# Nanobody variants against a Gluconobacter oxydans reductase domain

The nanobody covered a strand, a neighbouring helix and nearby loops on the FAD-binding PCMH-type domain of UDP-N-acetylenolpyruvoylglucosamine reductase from Gluconobacter oxydans. All structures and effects on binding were a model's predictions, presumably reasonable but never measured.

Target sequence: RVGGPADWLFVPEDQDDLALFLREKPATMPVTVLGACSNVIIRDGGIAGTVIRLARGFADITVQGNSLIVGAAALDITVAEHAAAAGLAGLEFLAGIPGSIGGAVRMNAGAYGSDINAVFEWADILTAEGELRRLSHDELGFAYRHSELPEGSVVIRASLRGTPD

Starting nanobody: DVQLVESGGGLVQAGGSLRLSCAASGFTFSKYAMYWGRQAPGKGREWVSGIGWRSGFTAYASSVKGRFTISRDNAKNTLYLQMNNLKPEDTALYYCAKGRHPFSIGGLGDDADYWGQGTQVTVSS

The predicted pose of the binder on its target:
């Protein structure tokens, strides 16, 4: 007897690796991104679910002018520390949020009277089909602990604006 | 012809580690999922891990999750299984297998079409 179904774990090396996986996967494959709030639909006795963990290839933090370009796997607290080191105010609230930027964007995470909505400029996402899209602030439709990310999409990076201190 | 040749088995004490290798030939290795299965004496075969067409896309049976790591080197046409914190119940003949597809839609190994003869792993208490 062959072993039963098990959850697949995908740790993509980079954006191109993730995009190729998304294009090639069966359309019915359920996908969950770790650190994001999502509902996983796992078929009874059918397809094993796939869990995606974004790791070092999605954790870069780059200062550009008064903004930080942050990978989805970058920890919220690490981003706050980088902003402070760069002399940029307004991102301190991230130190009070457990998790990574990808989840913070999806949930419009907040602490200490601020939230992602207050500092957000844009996010790059991969659609469920592996297409790269840049979403503007308006397109995210932020609300309390909510954003309007396309179904099945994966946040891969975001631009967050700070204020020179 | 498709050939899969396992190596790296042996006798090890509980808590120890082993690394299995599977040398593959006769097909385009990078196009297919690969699997490790095992069979203990007097028991049915059990799939323990799978890896999709590329590194980083893996699956594990619950009995080995956290202890075993599957990997592949597509440049060397080689599949690996790093087994840590080995237990007596891990004692088995371990074999690698080739899938028909880049990954299995159903259970681990459901699409397997070729397999090796296996390498023996014996874990003493």
């Amino acid at each position: 007897r062959v072993g039963g179904p098990a959850d697949w774990l995908f740790v993509p090396e980079d954006q191109d690796d993730l995009a190729l996986f998304l294009r090639e996967k069966p359309a019915t494959m359920p996908v969950t991104v770790l650190g994001a709030c999502s509902n996983v639909i796992i078929r009874d006795g059918g397809i094993a679910g796939t869990v995606i963990r974004l790791a070092r290839g999605f954790a870069d933090i780059t200062v550009q002018g008064n903004s930080l370009i942050v990978g989805a796997a970058a920890l919220d607290i690490t981003v706050a520390e980088h902003a402070a080191a760069a002399g940029l105010a307004g991102l301190e609230f991230l130190a009070g949020i457990p998790g990574s930027i990808g989840g913070a964007v999806r949930m419009n995470a907040g602490a200490y009277g601020s939230d992602i909505n207050a500092v957000f400029e844009w996010a790059d996402i991969l659609t469920a089909e592996g297409e790269l899209r840049r979403l503007s602030h308006d397109e995210l439709g932020f609300a309390y602990r909510h954003s309007e990310l396309p179904e099945g999409s994966v946040v891969i990076r975001a631009s967050l604006r700070g204020t020179p201190d | 012809d498709v050939q899969l040749v396992e190596s790296g088995g042996g006798l090890v004490q509980a808590g120890g580690s082993l690394r299995l290798s599977c040398a593959a030939s006769g097909f385009t290795f990078s196009k297919y999922a690969m699997y490790w299965g095992r069979q203990a004496p007097g028991k049915g075969r059990e799939w323990v891990s799978g890896i999709g067409w590329r590194s980083g896309f893996t699956a594990y049976a619950s009995s080995v999750k956290g202890r075993f790591t599957i990997s592949r080197d597509n440049a060397k046409n080689t599949l690996y299984l790093q087994m840590n914190n080995l237990k007596p119940e891990d004692t088995a003949l371990y074999y690698c297998a080739k899938g028909r597809h880049p990954f299995s839609i159903g259970g681990l190994g459901d699409d397997a079409d070729y397999w090796g003869q296996g390498t023996q792993v014996t874990v003493s208490s």

Numbering ran sequentially along each chain, without an antibody scheme. Initially, the backbones of CDR2 residues G56 and T58 formed hydrogen bonds with those of target V11 and L9, while side chains from all three CDRs gathered around target W8. Each trial edited the reference, meaning the best design so far.

## Trial 1: F57->Y/P102->R

With F57->Y/P102->R, the modelled interaction got stronger. In CDR2, tyrosine kept phenylalanine's contacts with target W8, F10 and F21 and added a hydrogen bond to target T50. In CDR3, arginine formed a salt bridge with target E24, where proline had no steady partner. Either new bond could have helped, and both edits were carried forward.

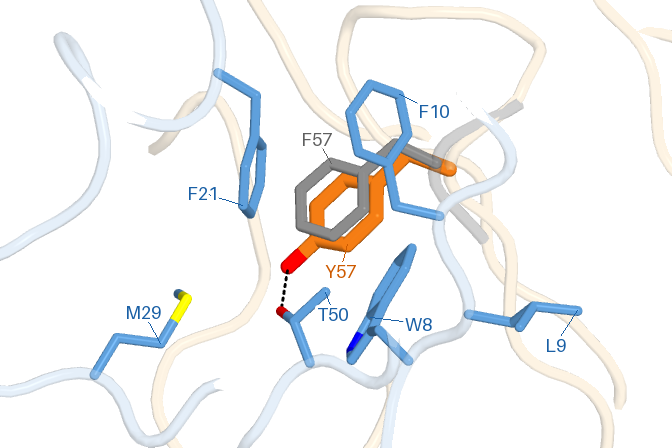
F57->Y near target W8, F10, F21 and T50, with the old side chain gray, the new one orange and target residues blue. These views use one predicted model apiece and draw its polar contacts as dashes; the discussion ignores those that don't recur across predictions.

## Trial 2: Y35->V/Y57->L

Y35->V/Y57->L made the modelled interaction far weaker and was dropped. CDR1's Y35 had rested against target W8, as had binder Y57. The variant could not be placed reliably, perhaps because aliphatic side chains supplied neither the broad rings nor the hydroxyl that reached target T50.

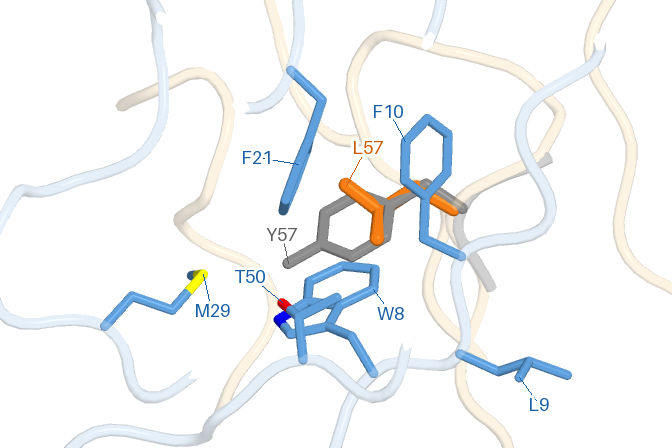
Y57->L among target W8, F10, F21 and T50.

## Trial 3: G106->M

The modelled interaction weakened with G106->M, so glycine stayed. This CDR3 position had only grazed target G46, I47 and A48, and methionine settled against the first two. Contacts appeared elsewhere, including with target V2 and G3, but binder R102 lost its salt bridge to target E24. Accommodating the bulk may have disturbed the loop.

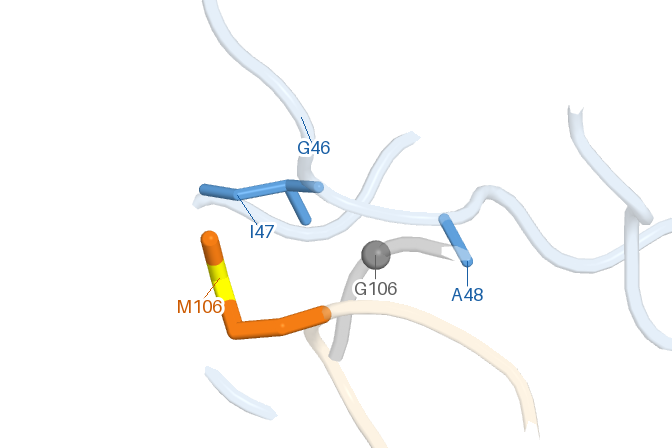
G106->M beside target G46, I47 and A48.

## Trial 4: G56->W

G56->W weakened the modelled interaction sharply and was discarded. The CDR2 glycine had bonded to the backbone of target V11, and no dependable arrangement emerged with tryptophan. A large ring probably crowded this close approach or disfavoured the backbone shape it required.

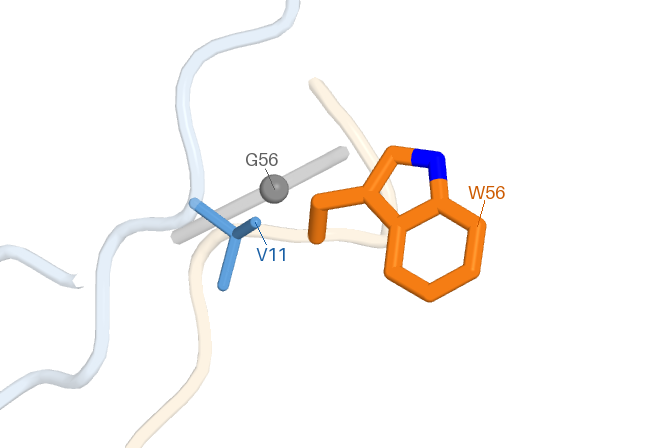
G56->W next to target V11.

## Trial 5: Y57->F/S104->L

After Y57->F/S104->L, the modelled interaction was much weaker, and the reference stood. Phenylalanine lacked the hydroxyl that bonded to target T50, while leucine enlarged a CDR3 side chain lying against target W8. The binder's placement became uncertain. Since the starting design had accommodated F57, leucine seemed the likelier cause, though it was not tested alone.

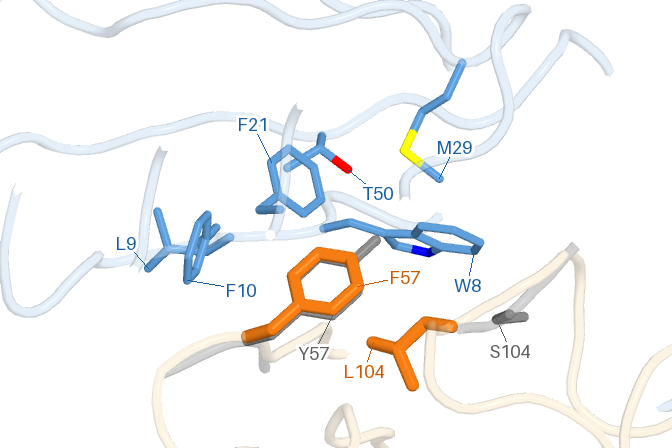
Y57->F/S104->L with target W8, F10, F21 and T50.

## Trial 6: W53->I/T58->V

The CDR2 pair W53->I/T58->V gave a weaker modelled interaction and was not kept. Tryptophan had brushed target F21, whereas isoleucine found no lasting contact. Valine preserved the backbone bond to target L9. Binder R54 and R102 gained contacts, but F103 left target M29. Losing the ring at position 53 may have mattered.

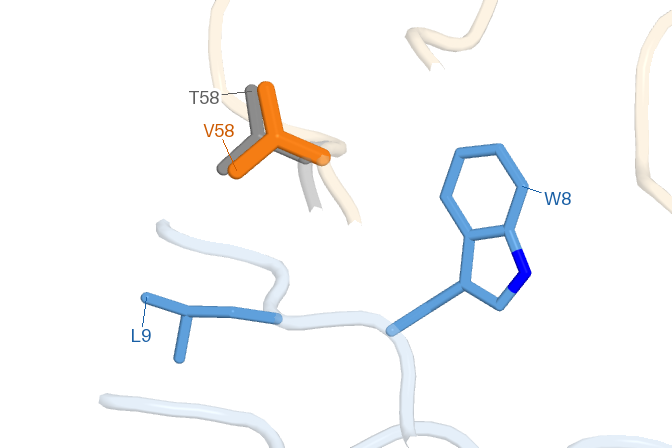
T58->V alongside target W8 and L9.

## Trial 7: W53->S/T58->V/F103->G

A far weaker modelled interaction followed W53->S/T58->V/F103->G, leaving the reference unchanged. Binder W53 had lightly touched target F21, T58 had paired with target L9, and CDR3's F103 had met target M29. No convincing complex was predicted, plausibly because removing both rings stripped away too much hydrophobic surface.

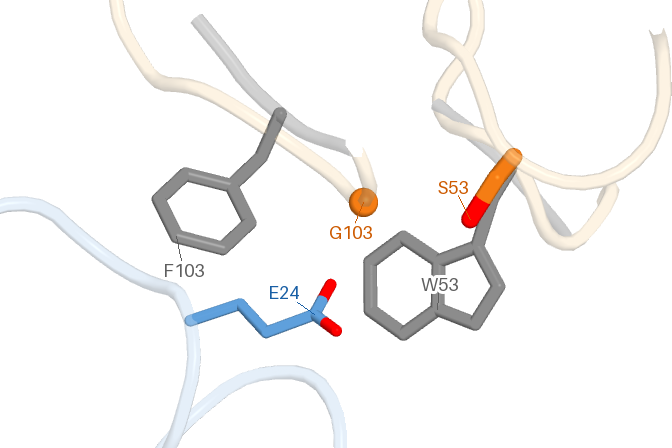
W53->S/F103->G near target E24, with the old binder laid onto the new pose.

## Trial 8: A59->F/S104->D

A59->F/S104->D left the modelled interaction essentially unchanged, and neither edit was adopted. In CDR2, phenylalanine kept alanine's contact with target W8 and also reached target A6. Aspartate lay against that same tryptophan, as serine had, and binder Y57 picked up target L9. The extra contacts brought no evident net benefit.

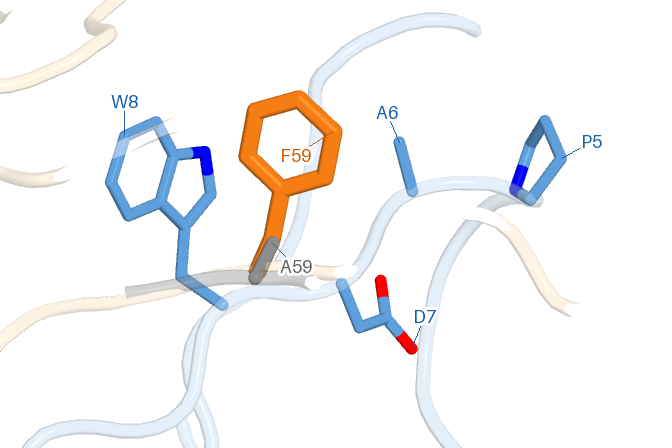
A59->F beside target P5, A6, D7 and W8.

## Trial 9: K31->S/W53->A/T58->I

The modelled interaction got weaker with K31->S/W53->A/T58->I, which was set aside. CDR1 position 31 had no steady partner before or after, alanine lost tryptophan's slight contact with target F21, and isoleucine retained the backbone bond to target L9. The binder shifted, gaining contacts with target R1 and L20 but losing target M29 and the salt bridge to target E24, apparently a poor exchange.

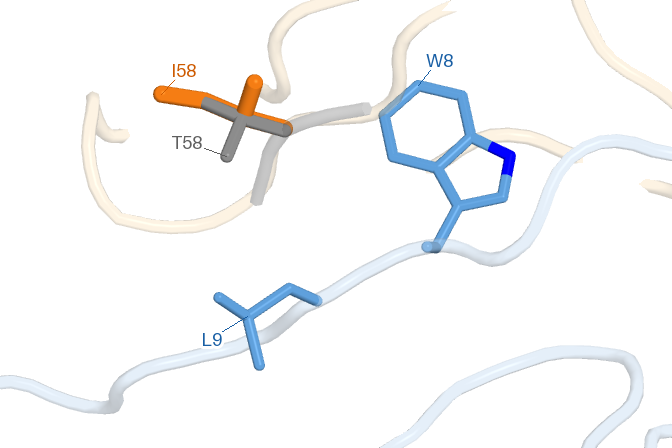
T58->I next to target W8 and L9.

## Trial 10: W53->F/T58->I/I105->V

W53->F/T58->I/I105->V strengthened the modelled interaction and became the reference. Phenylalanine sat against L20 on the target helix, where tryptophan had only skimmed target F21. Isoleucine maintained the backbone bond to target L9, and CDR3's V105 met target P26, where I105 had lacked steady contact. These hydrophobic gains may have outweighed lost packing between binder R54 and target D17, and between binder F103 and target M29. No edit could be credited alone.

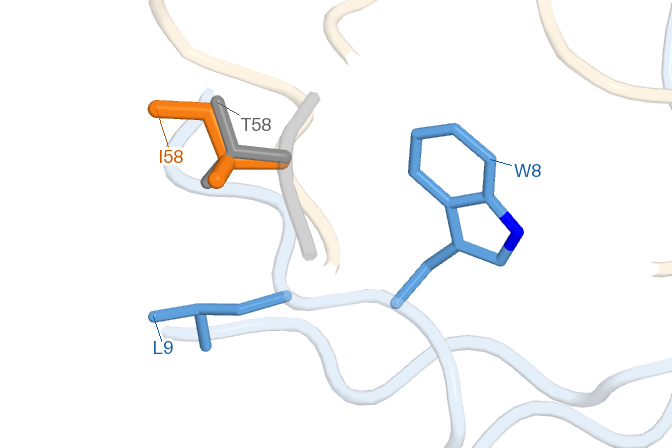
T58->I by target strand residues W8 and L9.

## Trial 11: G52->M/I58->Y

With G52->M/I58->Y, the modelled interaction became far weaker, and both edits were dropped. Binder G52 had lain just within reach of target W8, while I58 paired with target L9. The variant had no trustworthy placement, but either larger side chain might have obstructed CDR2's approach to the strand.

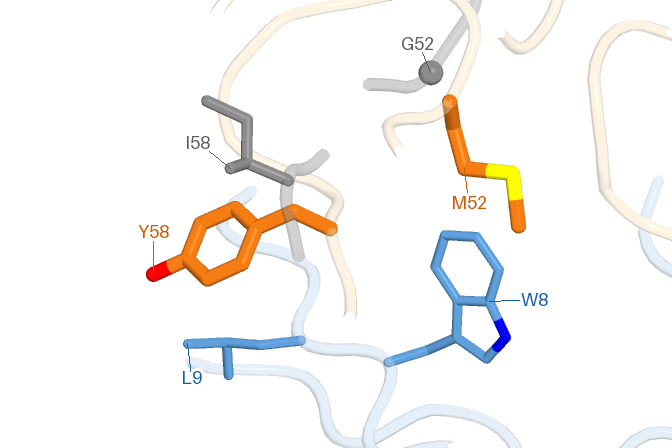
G52->M/I58->Y near target W8 and L9.

## Trial 12: K31->D

K31->D produced a stronger modelled interaction and was carried forward. Neither side chain at this CDR1 position steadily touched the target, yet binder R54 gained a salt bridge to target E13. The effect seemed indirect: replacing a positive charge with a negative one may have changed how that arginine was positioned.

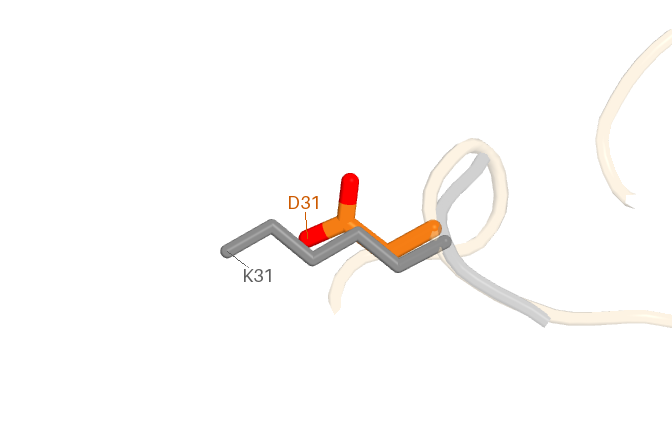
K31->D, with no target residue close enough to be drawn.

## Trial 13: G106->F

The modelled interaction weakened greatly with G106->F, so the reference was retained. Glycine had no steady target contact in this reference, and with phenylalanine the binder could not be positioned reliably. As with methionine, the result suggested that CDR3 needed glycine's small size or backbone freedom here.

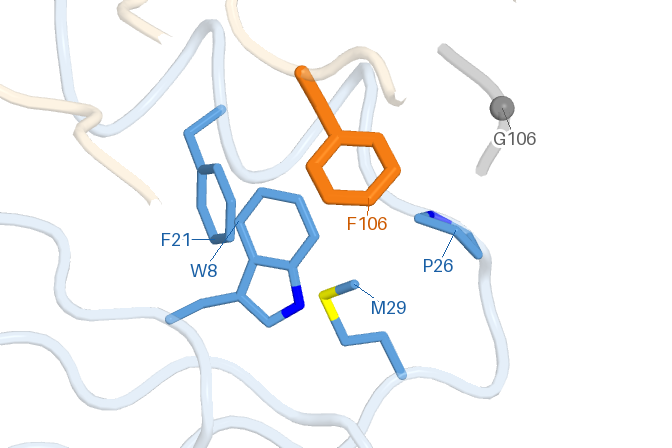
G106->F with target W8, F21, P26 and M29, the old binder laid onto the new pose.

## Trial 14: F53->I/Y57->W/F103->W

F53->I/Y57->W/F103->W left the modelled interaction much weaker and was rejected. Binder F53 had contacted target L20, Y57 had joined the target's aromatic patch and bonded to its T50, and F103 had covered target F10, L20 and F21. No reliable complex emerged. The tryptophans may have been too large, while isoleucine removed a ring beside the helix.

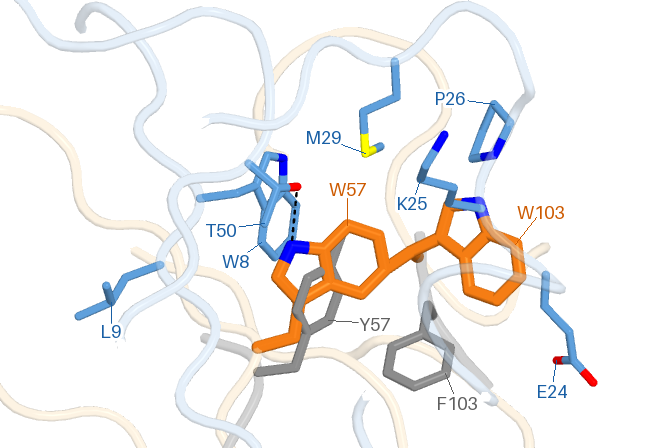
Y57->W/F103->W with target W8, E24, P26, M29 and T50.

## The resulting design and what the predictions favoured

The best design came from trial 12 and carried K31->D/W53->F/F57->Y/T58->I/P102->R/I105->V. Its modelled interaction was far stronger than the starting design's, and its interface was predicted with moderate confidence.

Final nanobody: DVQLVESGGGLVQAGGSLRLSCAASGFTFSDYAMYWGRQAPGKGREWVSGIGFRSGYIAYASSVKGRFTISRDNAKNTLYLQMNNLKPEDTALYYCAKGRHRFSVGGLGDDADYWGQGTQVTVSS

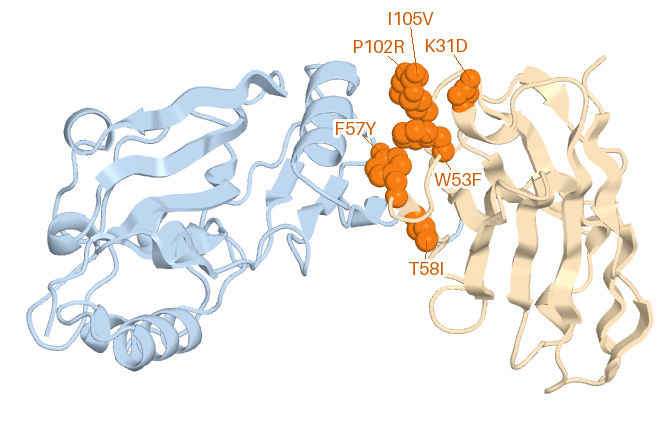
The whole final complex, with the target pale blue, the binder pale orange and side chains that differ from the start as orange spheres.

The predictions favoured a CDR2 paired with the target strand through the backbones of G56 and I58, surrounded by aromatic side chains. Binder Y57 covered target W8, F10 and F21 while bonding to T50, and binder F53 and F103 met the helix around target L20. Binder Y35, A59, S104 and L108 enclosed target W8. Arginines at binder positions 54 and 102 complemented acidic target E13, D17 and E24, and aspartate was preferred to lysine at binder position 31.

The predictions argued most clearly against bulk at binder G56 and G106, each tested alone. Combined edits also suggested avoiding non-aromatic residues at binder positions 35, 53, 57 and 103, tryptophan at 57 or 103, and large side chains at 52, 58 and 104.